The starting design is a 93-residue minibinder with three helices, modelled against an anti-sigma B factor antagonist from Pseudomonadota.

Target sequence: MSTSPLRIEGELTIYRAAELKDTLLAAVAANDTLEIDLSAVEEFDTAGVQLLMLAKRAATATGHTLRLTGHSAPVLDVFELLDLSQHFGDPIVLPA

Starting design: ERRFSESAKELYKELFEEDMEEILALLRRARERGRSPRQRRKFRKLIRRDKERYEEFLEWWEEEYGEDDPFREAIIRFLEVLDELEEELERSQ

Co-folded model of the target and the binder:
């Protein structure tokens, strides 16, 4: 695979929802498998979850695949609290 | 510069209308899980942060589209669930 993952830096929150929706949907449409690198996400809230669900739904509707990687501590906290790993289906790799 | 985009009205509606019930179900299930004191503090922080941001979003929505806009009710419903969850966490010691 020669494509680079899409890296989200800073806020994955309601404040960036308009910008990120456009970015995510364009990337999903352009890639058979889109990897989203969450390692630089510093702020994550429920709107961030909604944005990832939107991207997943769009990928499914077009026969594409969405993969989430590198979950940062703020993202992991929310994923743990809401049990989101099963929802998205990605393995979460913790630092050793 | 504005934190929310006037040109993204339909995006905000889609975000809330298509995923709202699934998100609320996730939040309610999270309420029902047994939690350590550490996990309870993290859940409370998430709820408080969501409330602050979504209250700001509601105020912006009302300024831009008025109090008669029917989508306003979806934002209020989300905030009401967050209020309920916060109250339940405060009753738990």
């Amino acid at each position: 695979m020669s494509t680079s993952p899409l890296r989200i830096e800073g806020e994955l929150t309601i404040y960036r929802a308009a910008e990120l929706k456009d970015t995510l949907l364009a990337a999903v449409a352009a890639n058979d498998t889109l990897e989203i690198d969450l390692s630089a996400v510093e702020e994550f809230d429920t709107a961030g979850v909604q944005l990832l669900m939107l991207a997943k739904r769009a990928a499914t509707a077009t026969g594409h695949t969405l993969r989430l990687t590198g979950h940062s501590a703020p993202v992991l906290d929310v994923f743990e609290l809401l049990d989101l790993s099963q929802h998205f289906g990605d393995p979460i790799v913790l630092p050793a | 510069e504005r934190r929310f985009s006037e040109s993204a009205k339909e995006l905000y509606k889609e975000l809330f209308e298509e995923d709202m019930e699934e998100i609320l179900a996730l939040l309610r299930r999270a309420r029902e899980r047994g939690r350590s004191p550490r996990q309870r503090r993290k859940f409370r922080k998430l709820i408080r942060r969501d409330k602050e941001r979504y209250e700001e979003f509601l105020e912006w929505w009302e300024e831009e589209y008025g109090e008669d806009d029917p989508f306003r009710e979806a934002i209020i419903r989300f905030l009401e669930v967050l209020d309920e969850l916060e109250e339940e966490l405060e009753r738990s010691q």

The binder's first helix lays L11, L15, I23 and L26 across a surface running from target A18 through Q50 to L84, while its acidic residues pair with target K21 and R57. The second helix reaches from target L81 past D45 and T46 to I14 and Y15. The N-terminal loop also meets I14 and Y15, and the third helix contributes F78, which rests on target T46. All structures and mutational effects described here come from computational prediction, not from measurement. Each mutant is compared with the baseline, the best design up to that point.

## L46Y

In the prediction, the L46Y mutant looks like an improvement. The leucine, in the second helix, rests only on target L81. Tyrosine keeps that contact, extends to target D45, T46 and V78, and hydrogen-bonds to both the backbone and side chain of T46. The likely advantage is a ring that covers nonpolar surface while delivering a hydroxyl to polar partners. Although binder R35 and R49 lose hydrogen bonds to the target backbone, L46Y joins the baseline.

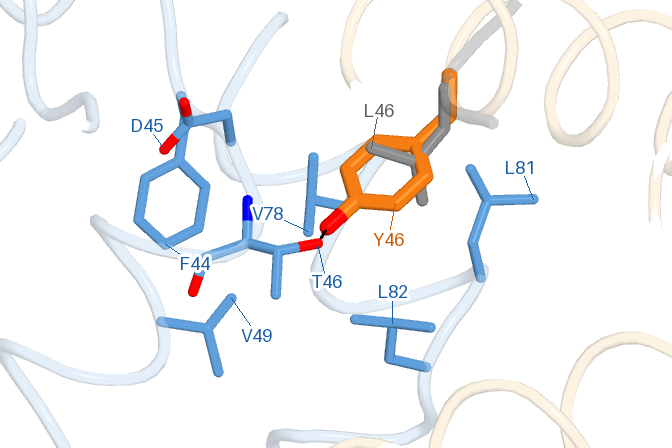
L46Y, with the old side chain in gray, the new one in orange, and target residues including D45, T46, V78 and L81 in blue. Throughout, dashed lines are the polar contacts of just the one model drawn; the text goes by what most predictions agree on, which may be fewer bonds.

## E22L

After E22L, the predicted affinity for the target is about the same. In the baseline, this first-helix glutamate lies against target M53; leucine touches both M53 and H87. Elsewhere, binder A30 loses contact with target L82. The added hydrophobic surface brings no evident benefit, and E22 stays.

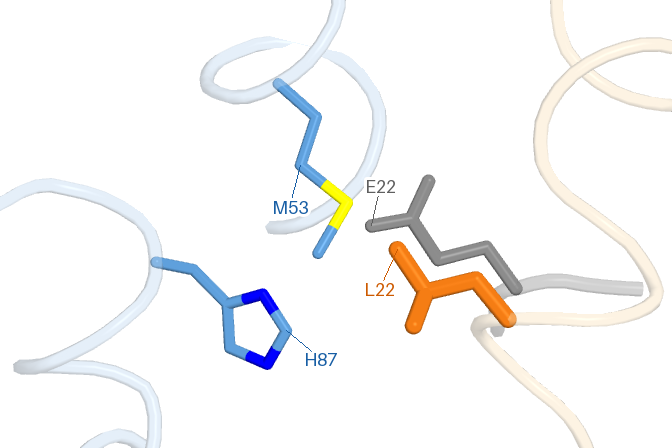
E22L beside target M53 and H87.

## F43Y

Variant F43Y is predicted to preserve affinity. The second-helix phenylalanine only grazes target L81, whereas tyrosine settles against it. Neighbouring binder K42, however, gives up its own contact with L81 and its salt bridge to target E80. The changes may offset one another, and the mutation is not kept.

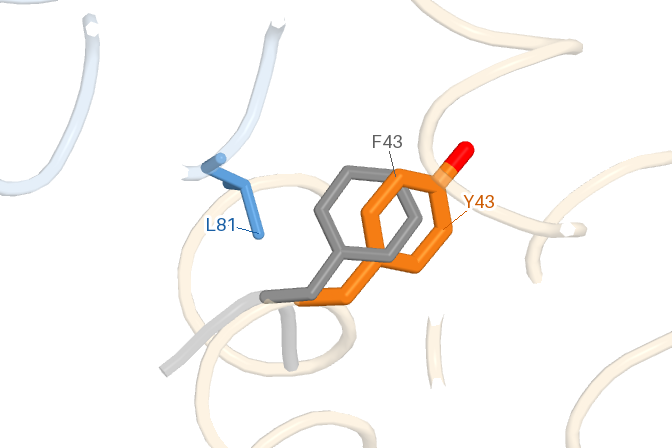
F43Y beside target L81.

## F4M

The F4M mutant looks like a wash in the model. Phenylalanine in the N-terminal loop lies on target I14 and Y15, while methionine finds no lasting partner. Binder Y12 and F16 pick up contacts with target I14, which may compensate for the missing ring. The baseline retains F4.

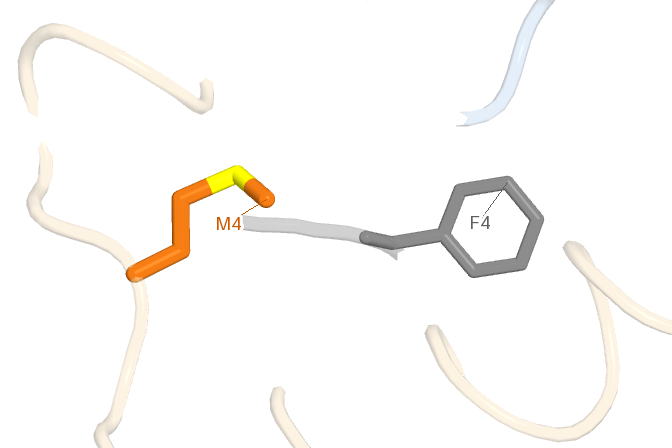
F4M, with the old binder overlaid on the new pose and no target residue near enough to draw.

## D19N

After D19N, the computed affinity is essentially unchanged. The first-helix aspartate forms a salt bridge with target R57. Asparagine hydrogen-bonds to R57 instead, and also touches target Q50 and bonds to its backbone. Binder E18 loses its bridge to R57 as well, so neutral polar contacts seem able to stand in for charge pairing here. D19 remains.

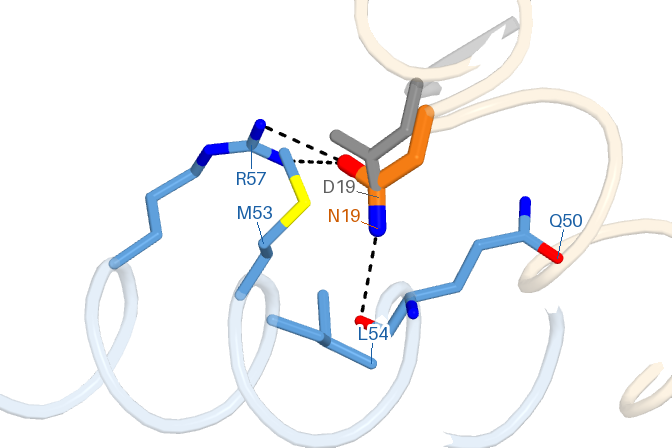
D19N among target Q50, M53, L54 and R57.

## E22Y

Variant E22Y is modelled as affinity-preserving. Tyrosine maintains the glutamate's contact with target M53 and adds a hydrogen bond to target H87, but binder I23, L26 and A30, further along the helix, each lose some packing. Together with E22L, this suggests a position with little preference among acidic, aliphatic and aromatic side chains. The baseline is unchanged.

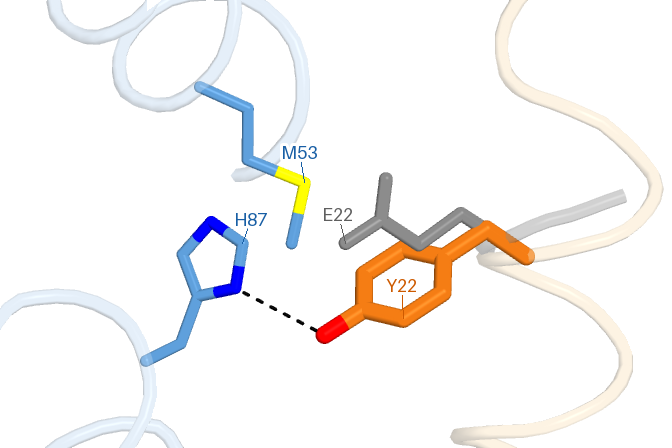
E22Y beside target M53 and H87.

## F78Q

The F78Q mutant looks like a step backward in predicted binding. Phenylalanine reaches from the third helix to rest on target T46, whereas glutamine only brushes T46 and Q50. A flexible polar side chain probably fills this space less well than the ring, and may give less support to the binder's other helices. F78 is retained.

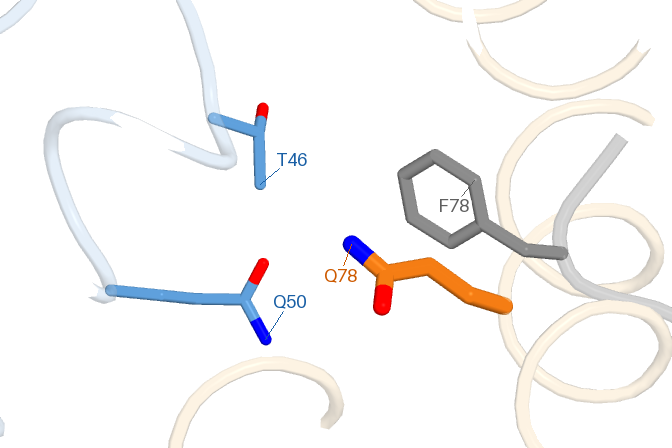
F78Q near target T46 and Q50.

## E18Q

After E18Q, the expected affinity is much as before. The first-helix glutamate pairs with target R57, and the neutral glutamine scarcely reaches it. That salt bridge appears dispensable, perhaps because binder D19 still pairs with the same arginine. The mutation is not carried forward.

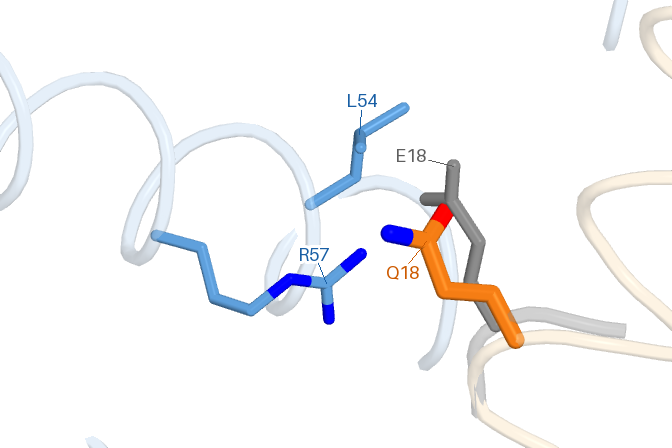
E18Q near target L54 and R57.

## R3W

Variant R3W is computed to be affinity-neutral. Arginine in the N-terminal loop makes only glancing contact with target Y15, while tryptophan lies against both Y15 and R16. The broader contact yields no clear gain, possibly because holding a loop in place carries its own cost. R3 stays.

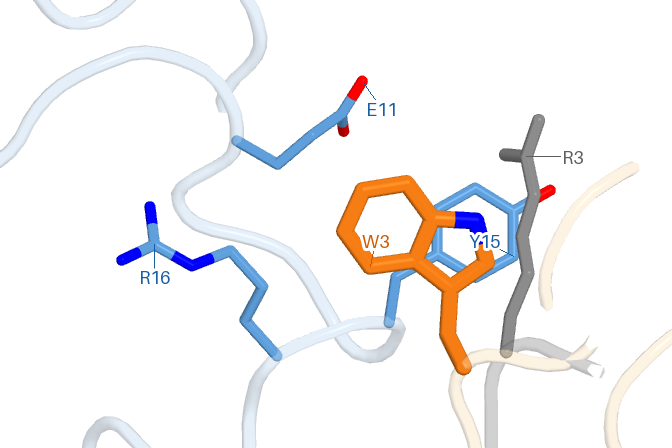
R3W beside target E11, Y15 and R16.

## L27Y

As modelled, the L27Y mutant looks neither better nor worse. The first-helix leucine skims target T46 and L82; tyrosine packs against both and hydrogen-bonds to T46. Meanwhile binder A30, R33 and K42 lose packing along target L81 to D83, so the larger ring may simply redistribute contact. The baseline keeps L27.

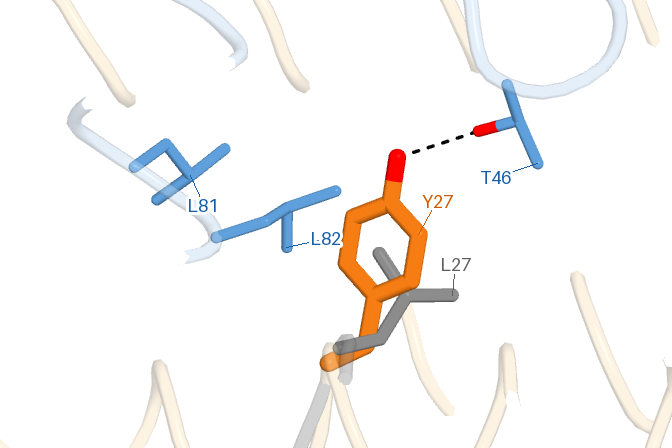
L27Y beside target T46, L81 and L82.

## R53E

After R53E, the predicted affinity stays about level. The second-helix arginine lies across target T13, I14, Y15 and D45 and forms salt bridges with E43 and D45. Glutamate keeps only the packing on Y15 and D45, and puts a negative charge next to the latter. The contacts do not readily explain why this is tolerated, though the result suggests that the bridges bring little net benefit. The mutation is set aside.

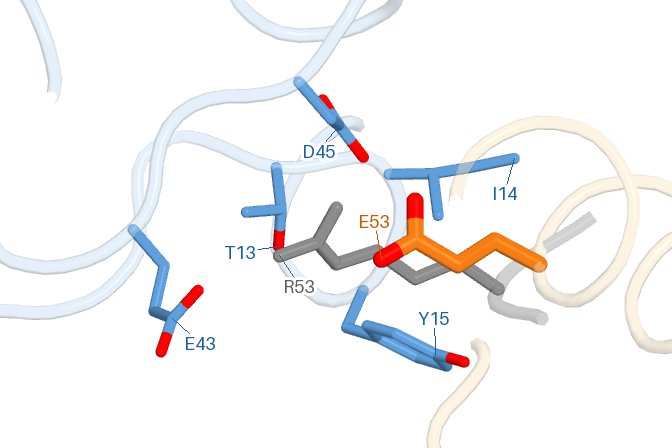
R53E among target T13, I14, Y15, E43 and D45.

## F78S

Variant F78S is predicted to lower affinity. Serine loses the phenylalanine's contact with target T46 and makes no steady replacement, while binder K42 loses packing on target D77 and L81. Since glutamine also fares worse, the position probably needs nonpolar bulk, whether to meet the target or to brace the binder. F78 again stays.

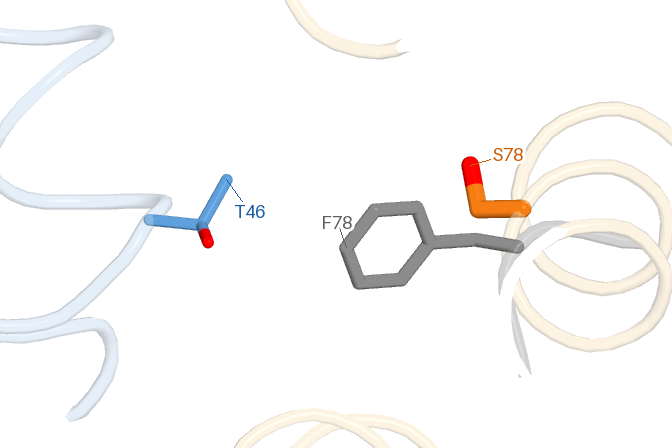
F78S near target T46.

## R3K

The R3K mutant looks like an even trade in the prediction. Lysine conserves the positive charge and rests on target Y15, which arginine hardly reaches, while binder I23 loses contact with target T46. As with tryptophan, closer contact from this loop position offers no apparent advantage, and the baseline stands.

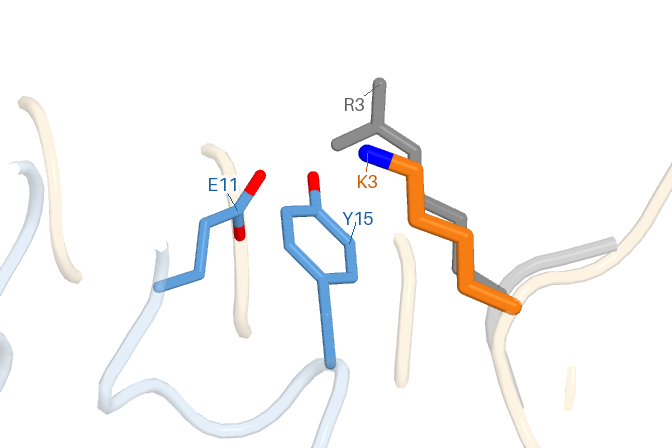
R3K beside target E11 and Y15.

## R53H

After R53H, the predicted affinity for the target is higher. Histidine gives up the arginine's contact with target I14, keeps those with T13, Y15 and D45, and replaces the salt bridges to E43 and D45 with hydrogen bonds. Binder R2 gains a salt bridge to target E43, and binder R49 recovers its bond to the backbone of target F44. Given that arginine and glutamate perform alike, a compact hydrogen-bonding shape plausibly matters more here than charge. R53H joins L46Y in the baseline.

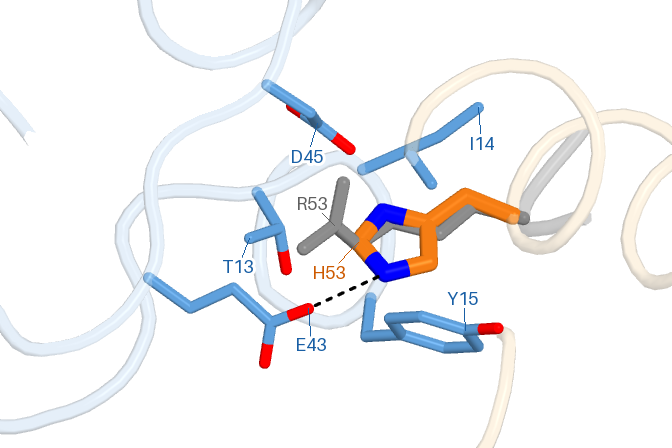
R53H among target T13, I14, Y15, E43 and D45.

## R2M

Variant R2M is modelled as affinity-lowering. In the new baseline, this loop arginine lies against target E11 and Y15 and forms salt bridges with E11 and E43. Methionine holds none of these contacts, and binder F4 also leaves target I14 and Y15. The positive charge seems to tether the loop to this acidic patch, and R2 is retained.

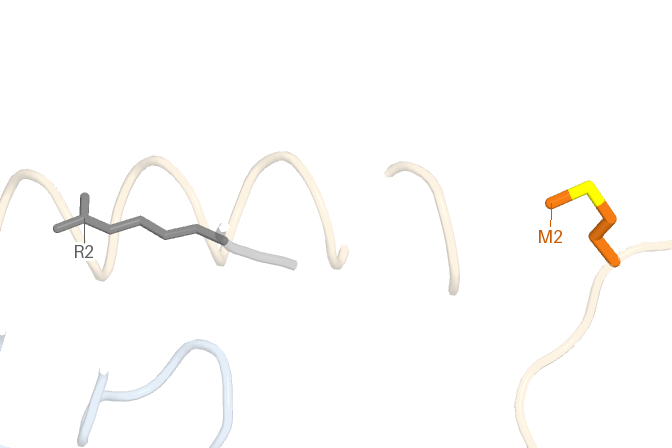
R2M, with the old binder overlaid on the new pose and no target residue near enough to draw.

## K42S

The K42S mutant looks like a wash for predicted binding. The second-helix lysine rests against target D77 and forms a salt bridge with it, whereas serine only grazes D77 and L81. A bridge at the edge of an interface competes with water, which may explain why its loss costs so little. K42 remains.

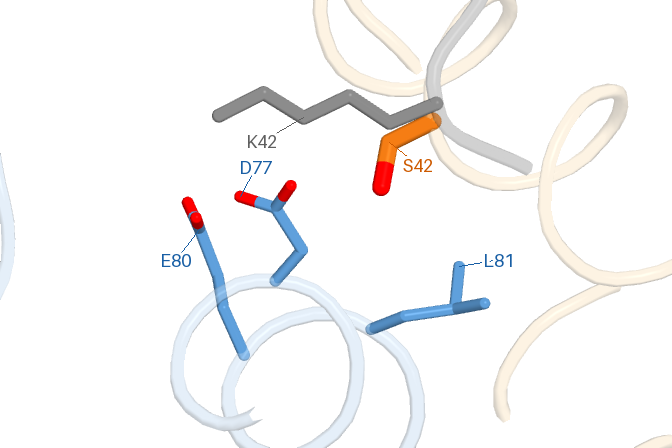
K42S near target D77, E80 and L81.

## S7G

After S7G, the computed affinity is higher. Neither serine nor glycine at this loop position makes lasting contact with the target, and the only new interaction is a hydrogen bond from the backbone of binder F16 to target Q50. Direct contacts therefore explain little. Glycine allows backbone angles that are unfavourable for serine, and might let the loop and first helix settle more easily. S7G is carried forward.

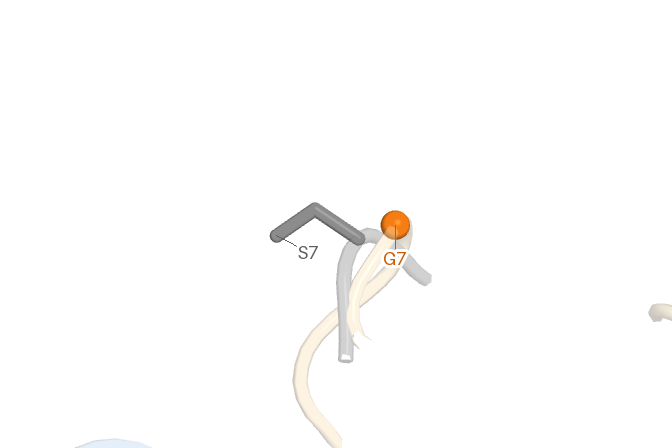
S7G, with no target residue near enough to draw.

## The resulting design

The best design combines S7G+L46Y+R53H. Its predicted binding is far better than that of the starting design, and its interface is modelled with confidence.

Final sequence: ERRFSEGAKELYKELFEEDMEEILALLRRARERGRSPRQRRKFRKYIRRDKEHYEEFLEWWEEEYGEDDPFREAIIRFLEVLDELEEELERSQ

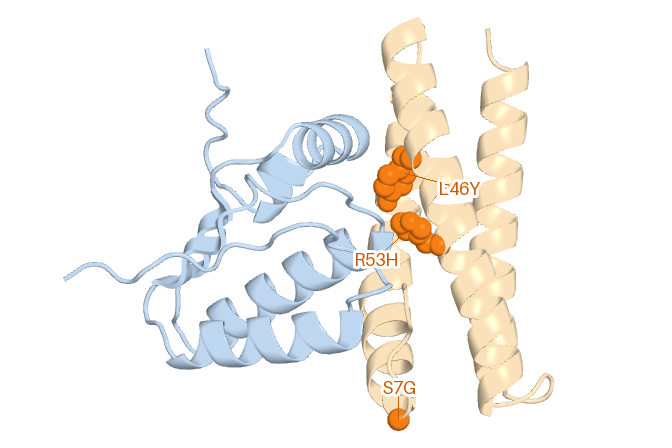
The whole final complex, with the target in pale blue, the binder in pale orange, and side chains that differ from the start as orange spheres.

## What the target wants from a binder

The predictions favour aromatic bulk around target T46. Tyrosine at binder position 46 spans target D45, T46, V78 and L81 and hydrogen-bonds to T46, while phenylalanine at position 78 meets the same threonine from the third helix. Beside target Y15 and D45, they favour histidine at binder position 53 over either charged residue tried. In the binder's loop they favour glycine at position 7 and, at least alongside H53, arginine at position 2, although the final model shows that arginine touching only target Y15.

Binder L11, L15, I23 and L26 supply aliphatic packing along the first helix, Y54 and F57 cover target I14, and binder D50 hydrogen-bonds to target T46. These contacts appear in both the starting and final models, but no mutant tests them.

The changes to avoid, by these predictions, are polar replacements for binder F78 and a nonpolar replacement for R2. Individual salt bridges from binder positions 18, 19 and 42 appear expendable, and the extra contact obtained at positions 3, 22, 27 and 43 brings no expected gain in affinity.